User: The target is a DUF6265 domain-containing protein.

Target sequence: MKLFTFLLLFSFSLNSCQTNKTSPNKTSFDFLVGEWIRTNEKSDRKTYENWKKVDKNTFLGCGFTIKNNDTISQKHLTISKIDDKWILKVNLDKTKNETTDFKLINSDKNSFILENQENDFPKIIKYWKVGNQLKAEISNDESSKIDFVFEKIKK

Starting minibinder: GETKAESREGARQAIKAQLARQHARAKVKAVELKALAGSSPLAAKNLELVKTMLVMVDKAQKALEKDGLDDTDLSDIVNVLPFVSASLDGM

This is the structural model for those sequences.
């Protein structure tokens, strides 16, 4: 049986203040752009996450996991600015019927935190870049966390 | 603060609760679709999808109860949830 996965890569907890000083240092997701492979996972599978910038208000991501030469999970991700707010939408497939949406609650040059308190797990998604690594964490609070470490793929 | 092992256990418990919720939803949907499948090709198709989801959730529930799970194991298990949840929501 093939398992379809909508992996939300998840994250936390920087200061919750969005500066409103006419944000000349705009929220940036540019550090996400590229092709990434997860390094903190078991050797029987490979998980990839690819991001591209469509325009100043839209980034598209695709995550997928391969095990035994089969794609066992796939997810489609959109980070977009809607009504002056950044939202991550997670689609199960390409039908666009239902998404799980997370709103941006904090960001800086190399990190961001997204939130959906209505979701059972996770409620919080965090991404941040450390050197050549992209890191993510999903959680509900400090007592419930799963960590992801990615490295960039060179082509 | 909390150790990595403690925060992993917290995540495991949250995933377990959500798996139980989606399992219950899928079982209810299966009963509803089974009643319609003889007269609705869409209901018959959806019933087969729900049966697949029940197998997926059962395997995820069993995997979650194994000893020595790490973050990779948990992330694989949690990935079942968005698929099941949105598939059920779309029915």
């Amino acid at each position: 049986m093939k398992l379809f996965t909508f992996l939300l890569l998840f994250s936390f907890s920087l200061n919750s203040c969005q500066t409103n000083k006419t944000s000349p240092n705009k929220t940036s997701f540019d550090f996400l752009v590229g092709e990434w492979i997860r390094t903190n996972e078991k050797s029987d599978r490979k998980t990839y996450e690819n991001w591209k910038k469509v325009d100043k208000n839209t980034f598209l991501g695709c995550g997928f996991t391969i095990k035994n030469n089969d794609t066992i999970s796939q997810k489609h991700l959109t980070i977009s600015k809607i009504d002056d707010k950044w939202i991550l939408k997670v689609n199960l497939d390409k039908t666009k019927n239902e998404t799980t949406d997370f709103k941006l609650i904090n960001s800086d040059k190399n990190s961001f935190i997204l939130e959906n308190q209505e979701n059972d797990f996770p409620k919080i998604i965090k991404y941040w870049k450390v050197g050549n690594q992209l890191k993510a964490e999903i959680s509900n609070d400090e007592s419930s966390k799963i960590d992801f470490v990615f490295e960039k793929i060179k082509k | 603060g909390e150790t990595k092992a403690e925060s992993r256990e917290g995540a495991r418990q949250a995933i377990k609760a959500q798996l139980a919720r989606q399992h219950a939803r899928a079982k209810v949907k299966a009963v509803e679709l089974k009643a319609l499948a003889g007269s609705s090709p869409l209901a018959a198709k959806n019933l087969e999808l729900v049966k697949t989801m029940l197998v997926m959730v059962d395997k995820a529930q069993k995997a979650l109860e194994k000893d020595g799970l790490d973050d990779t194991d948990l992330s694989d298990i949690v990935n079942v949830l968005p698929f099941v949840s949105a598939s059920l929501d779309g029915m």

All structures and binding changes here are computed predictions, not measurements.

Does the binder gain or lose affinity with p.Ala11Ser?

Advisor: It is predicted to lose a great deal. Ala11, in binder helix 1, nestles against target Phe121, Ser144, Lys145 and Ile146. Serine leaves no reliable binding pose, perhaps because this snug, partly hydrophobic site cannot accommodate a hydroxyl.

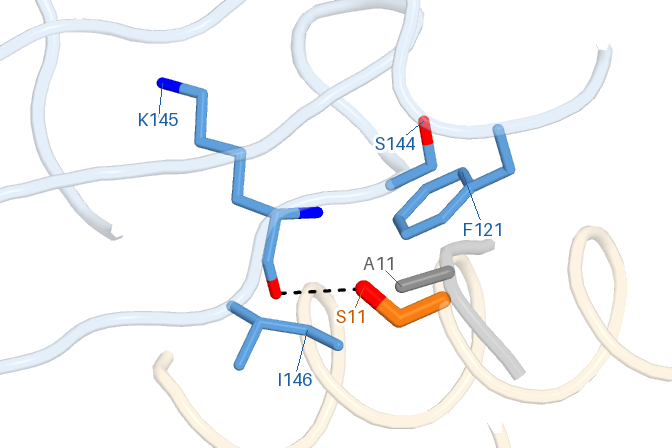
The p.Ala11Ser site, with the old side chain gray, the new one orange, and target Phe121, Ser144, Lys145 and Ile146 blue. Only one of the repeated predictions is pictured each time, with dashes for its possible hydrogen bonds; a bond that most other predictions lack is treated as absent in the text.

User: True or false: p.Thr72Asp favors binding relative to the start.

Advisor: False; it is predicted to strongly disfavor binding. Thr72, in helix 3, hydrogen-bonds to the target backbone at Asn40 and Lys42 and touches Glu41 and Arg45. The aspartate candidate cannot be placed confidently; repulsion from target Glu41 may contribute.

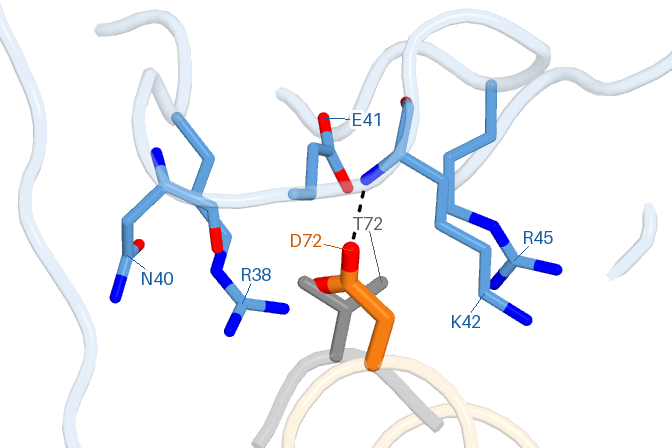
Mutation p.Thr72Asp beside target Asn40, Glu41, Lys42 and Arg45.

User: After p.Arg21His, how well does the binder bind?

Advisor: Probably less well. Arg21, in helix 1, forms a salt bridge with target Asp120. Shorter and mostly neutral, histidine is unlikely to replace it, though the resulting pose is uncertain.

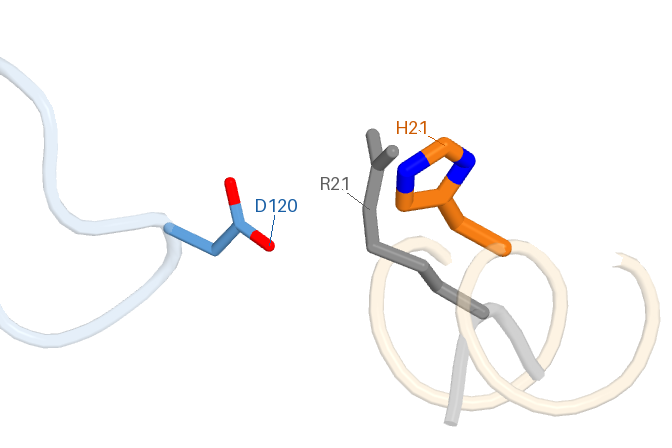
Mutation p.Arg21His beside target Asp120.

User: Does the p.Ala11Gln candidate bind more tightly than the start?

Advisor: No; predicted binding is far weaker, with no dependable pose. Since serine also fares badly, the space against target Phe121 and Ile146 seems to need something small and nonpolar.

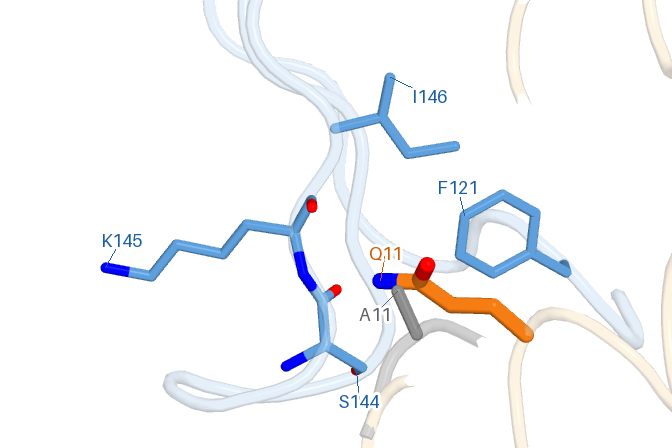
Mutation p.Ala11Gln among target Phe121, Ser144, Lys145 and Ile146.

User: How does p.Ser7Gln alter recognition of the target?

Advisor: Predicted recognition improves, making this candidate the current lead. Ser7, in helix 1, touches target Ser143 and Lys145 and shares a backbone hydrogen bond with the latter. Glutamine keeps that bond and adds one to the target's Glu142 backbone, so its longer reach plausibly explains the gain.

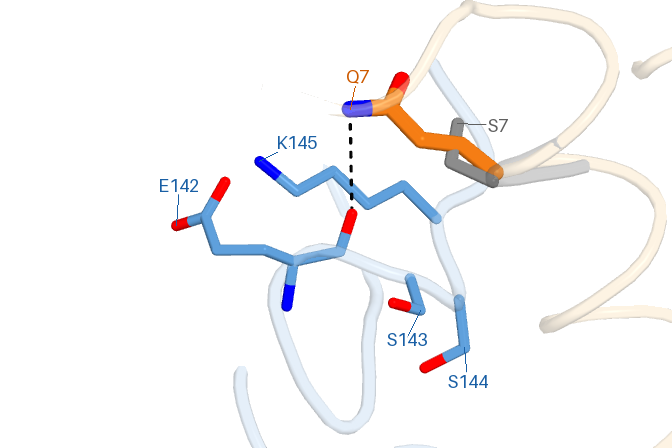
Mutation p.Ser7Gln along target Glu142 to Lys145.

User: Is binding preserved, improved or reduced following p.Gln7Ile?

Advisor: Reduced, in the prediction, so Gln7 stays. Isoleucine still rests on target Lys145, but the hydrogen bonds to Glu142 and Lys145 disappear, as does binder Asp71's bond to the target's Asp147 backbone. Nonpolar contact alone appears insufficient here.

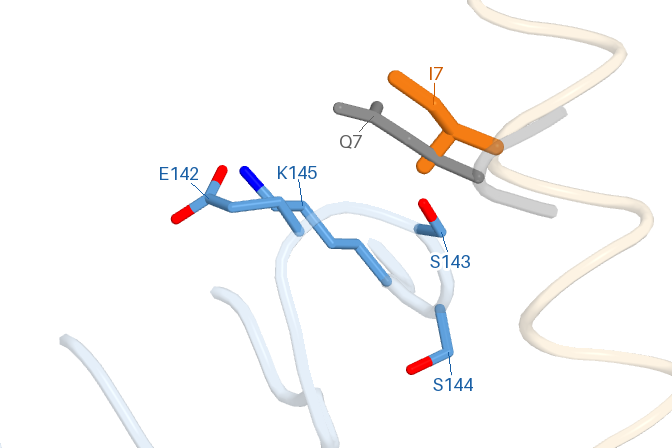
Mutation p.Gln7Ile along target Glu142 to Lys145.

User: Does p.Ala14Glu gain or lose affinity against the current lead?

Advisor: Neither, as modelled, so Ala14 stays. This helix 1 position trades contact with target Phe121 for a hydrogen bond to Asn140, near the like-charged Asp141. Binder Gln22 gains a bond to target Asp120, while binder Gln7 and Gln18 lose theirs to the target backbone at Glu142 and Phe121. These changes may cancel.

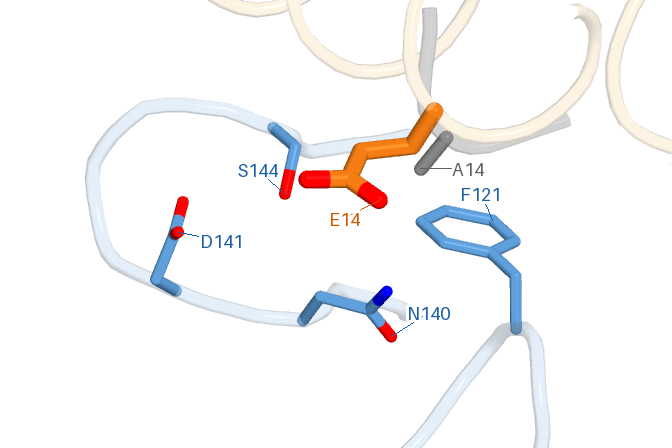
Mutation p.Ala14Glu near target Phe121, Asn140 and Asp141.

User: True or false: p.Glu2Pro favors binding.

Advisor: True, by prediction, and it joins the current lead. Glu2, in the binder's opening loop, hydrogen-bonds to target Ser143, whereas proline only grazes Glu142 and Ser143. The contacts don't explain the gain; a stiffer loop or less negative charge near target Glu142 might.

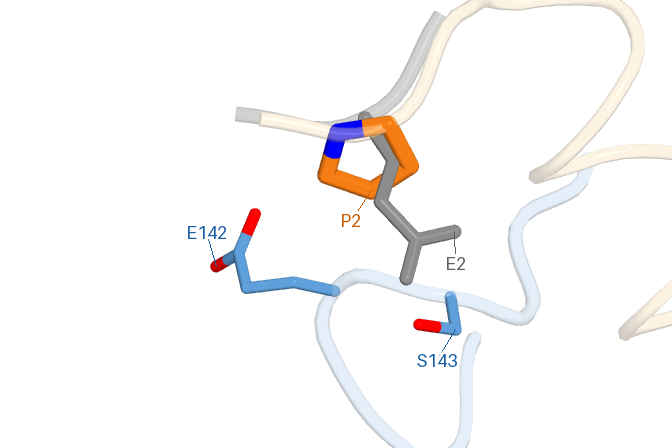
Mutation p.Glu2Pro beside target Glu142 and Ser143.

User: How well does the binder bind after p.Asp71Glu?

Advisor: Probably less well. Asp71, in helix 3, touches target Ile146 and hydrogen-bonds to the Asp147 backbone despite their like charges. Glutamate keeps the Ile146 contact but loses the bond, suggesting that the shorter side chain fits better.

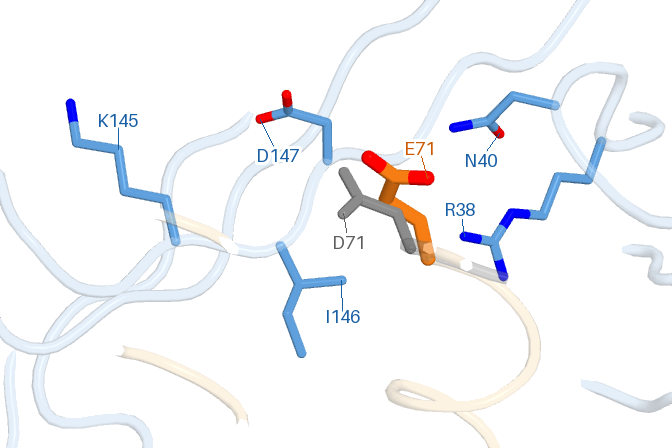
Mutation p.Asp71Glu near target Ile146 and Asp147.

User: Does p.Gln7Arg make binding tighter?

Advisor: No; computed binding is weaker. Arginine retains the contacts with target Lys145 but, like serine and isoleucine, lacks the Glu142 bond, a likely cause. Binder Val78 gains contact with target Ile138, but binder Lys4 loses its salt bridge to target Asp147, and binder Thr72 its bond to target Asn40.

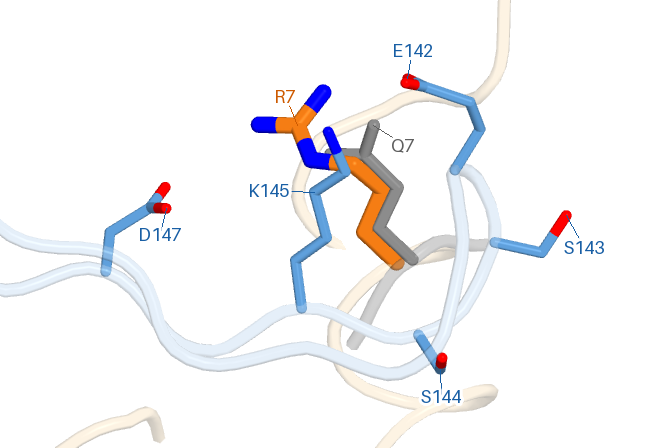
Mutation p.Gln7Arg near target Glu142, Lys145 and Asp147.

User: What does p.Asn79His do to recognition?

Advisor: Predicted recognition worsens. At this helix 3 position, asparagine and histidine both merely brush target Ser73, Lys75 and Leu92, so the contacts leave the loss unexplained.

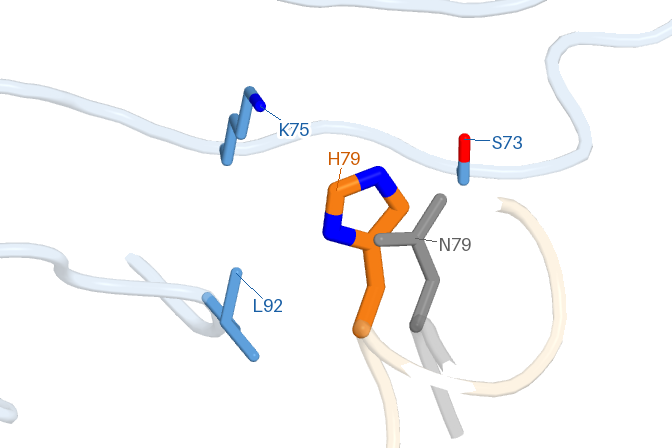
Mutation p.Asn79His near target Ser73, Lys75 and Leu92.

User: Following p.Pro82Met, is binding preserved, improved or reduced?

Advisor: Greatly improved, in the prediction, and this candidate becomes the current lead. Pro82, in helix 3, lies against target Leu92; methionine instead reaches Val90, Thr100 and Phe102. Its flexible, nonpolar chain probably fills this largely hydrophobic patch, and removing proline may steady the helix. Binder Asp70 also gains a salt bridge to target Lys42, and binder Val78 meets target Ile138, while binder Ala86 leaves target Glu98.

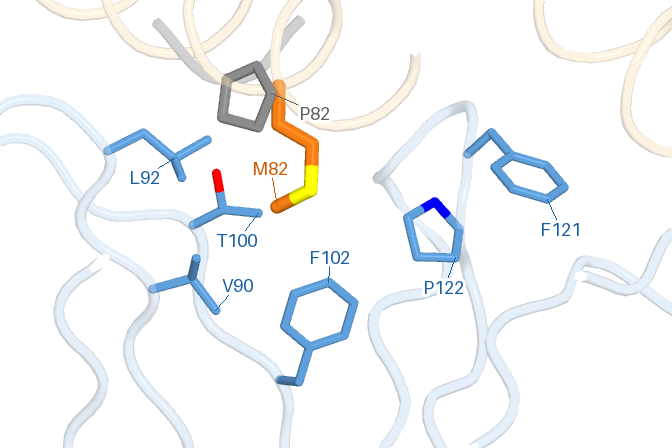
Mutation p.Pro82Met among target Val90, Leu92, Thr100 and Phe102.

User: Is affinity gained or lost with p.Phe83Glu?

Advisor: Neither is predicted, so Phe83 stays. Both side chains lean from helix 3 onto target Leu92 and Asp93, though glutamate brings like charge near the latter. Binder Asn79 gains contact with target Leu92, and binder Asp70's salt bridge becomes a simple contact. The aromatic ring appears dispensable.

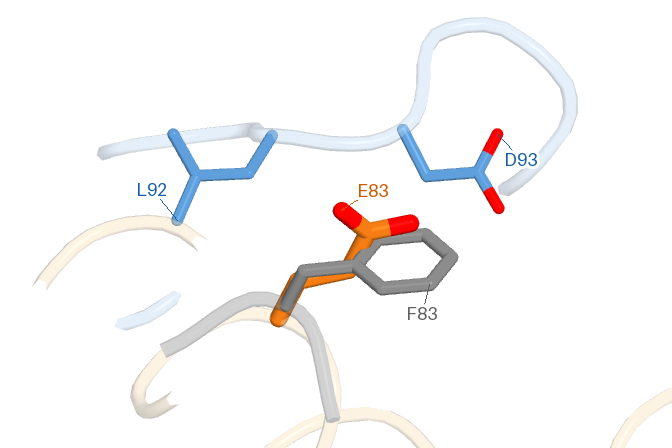
Mutation p.Phe83Glu beside target Leu92 and Asp93.

User: True or false: p.Ile15Tyr favors binding.

Advisor: False; it is expected to disfavor binding severely. Ile15, in helix 1, presses against target Phe121. Tyrosine yields no trustworthy pose, possibly because its bulky ring crowds this hydrophobic contact.

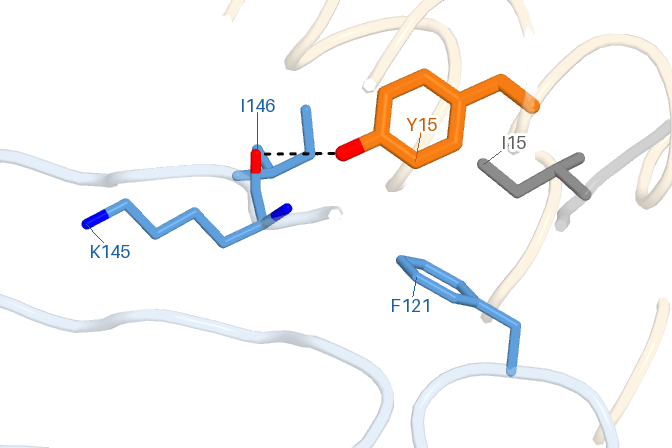
Mutation p.Ile15Tyr near target Phe121, Lys145 and Ile146.

User: After p.Gln18Glu, how well does it bind?

Advisor: Probably less well. Gln18, in helix 1, sits against target Asp120. Glutamate keeps that contact but puts negative charges together, which likely repel. Binder Asp70 also loses its salt bridge to target Lys42.

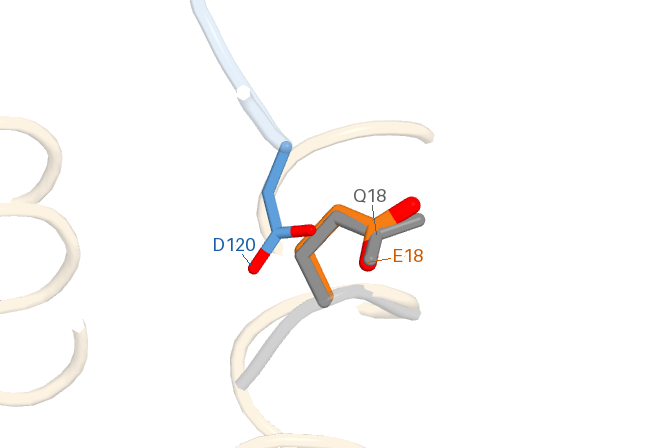
Mutation p.Gln18Glu beside target Asp120.

User: Does the p.Arg8Glu candidate bind more tightly than the current lead?

Advisor: No; modelled binding is weaker. Either residue only skims target Lys145 from helix 1. Binder Lys4 loses its hydrogen bond to that residue's backbone, while binder Thr72 gains contacts with target Lys42 and Arg45. The cause is unclear and may be indirect.

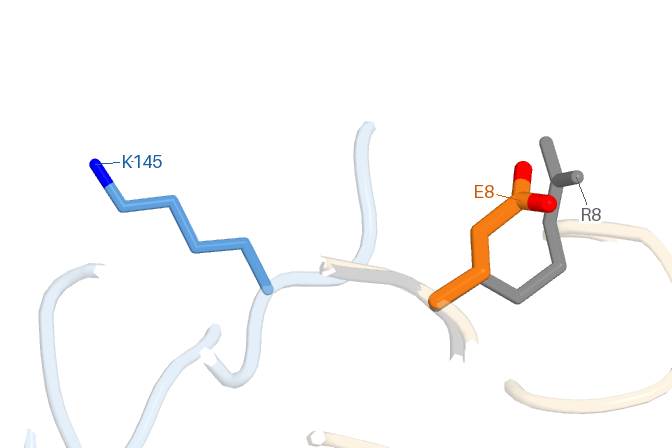
Mutation p.Arg8Glu beside target Lys145.

User: How does p.Asn79Trp alter recognition?

Advisor: Predicted recognition is essentially unchanged, so Asn79 stays. Asparagine scarcely reaches target Lys75 and Leu92, whereas tryptophan covers Ser73, Gln74 and Leu92 and hydrogen-bonds to the Gln74 backbone. Binder Thr72 also meets target Arg45. Why the added contact brings no benefit is unclear.

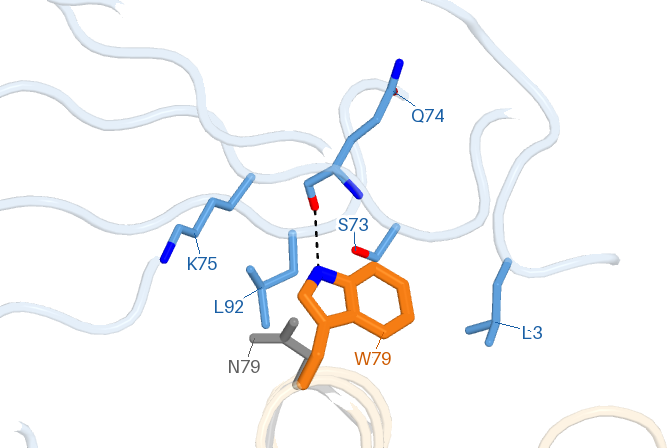
Mutation p.Asn79Trp near target Ser73, Gln74, Lys75 and Leu92.

User: Is binding preserved, improved or reduced with p.Gln18Gly?

Advisor: Improved, as computed, making this the current lead. Glycine gives up nearly all of glutamine's contact with target Asp120, so contacts alone don't explain the gain. Given glutamate's result, a sizeable side chain here may be a burden, especially an acidic one.

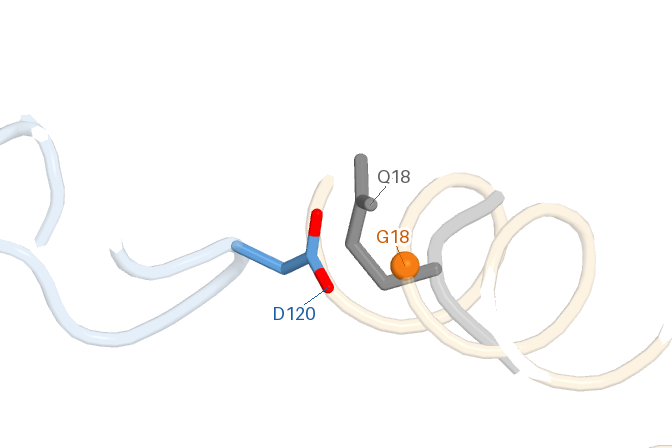
Mutation p.Gln18Gly beside target Asp120.

User: Which candidate is best overall?

Advisor: The one carrying p.Glu2Pro+p.Ser7Gln+p.Gln18Gly+p.Pro82Met, predicted to bind far better than the start, with a confidently modelled interface.

Its sequence: GPTKAEQREGARQAIKAGLARQHARAKVKAVELKALAGSSPLAAKNLELVKTMLVMVDKAQKALEKDGLDDTDLSDIVNVLMFVSASLDGM

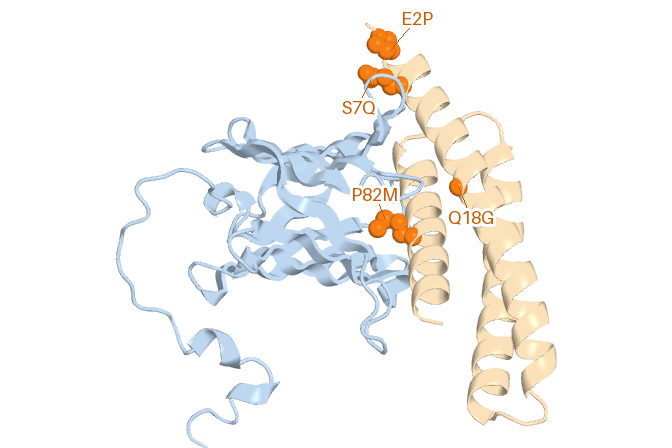
The final complex, with the target pale blue, the binder pale orange and side chains differing from the start as orange spheres.

User: What does this target want from a binder?

Advisor: The predictions favor a closely fitted hydrophobic center: a small Ala11 and an aliphatic Ile15 against target Phe121, supported by binder Leu74 and Val78, with a long, nonpolar Met82 reaching target Val90, Thr100 and Phe102.

Around it, they favor hydrogen bonds to the target backbone from binder Gln7, Asp71 and Thr72, along with complementary charges. Binder Lys4 and Arg21 pair with target Asp147 and Asp120, while binder Asp70, Asp73 and Asp76 face target Lys42 and Arg45. Proline suits binder position 2 and glycine position 18, despite minimal contact.

In the binder, they disfavor larger or polar residues at 11, tyrosine at 15, acids at 8, 18 and 72, histidine at 21 or 79, and replacements that sacrifice the hydrogen bonds at 7 or 71.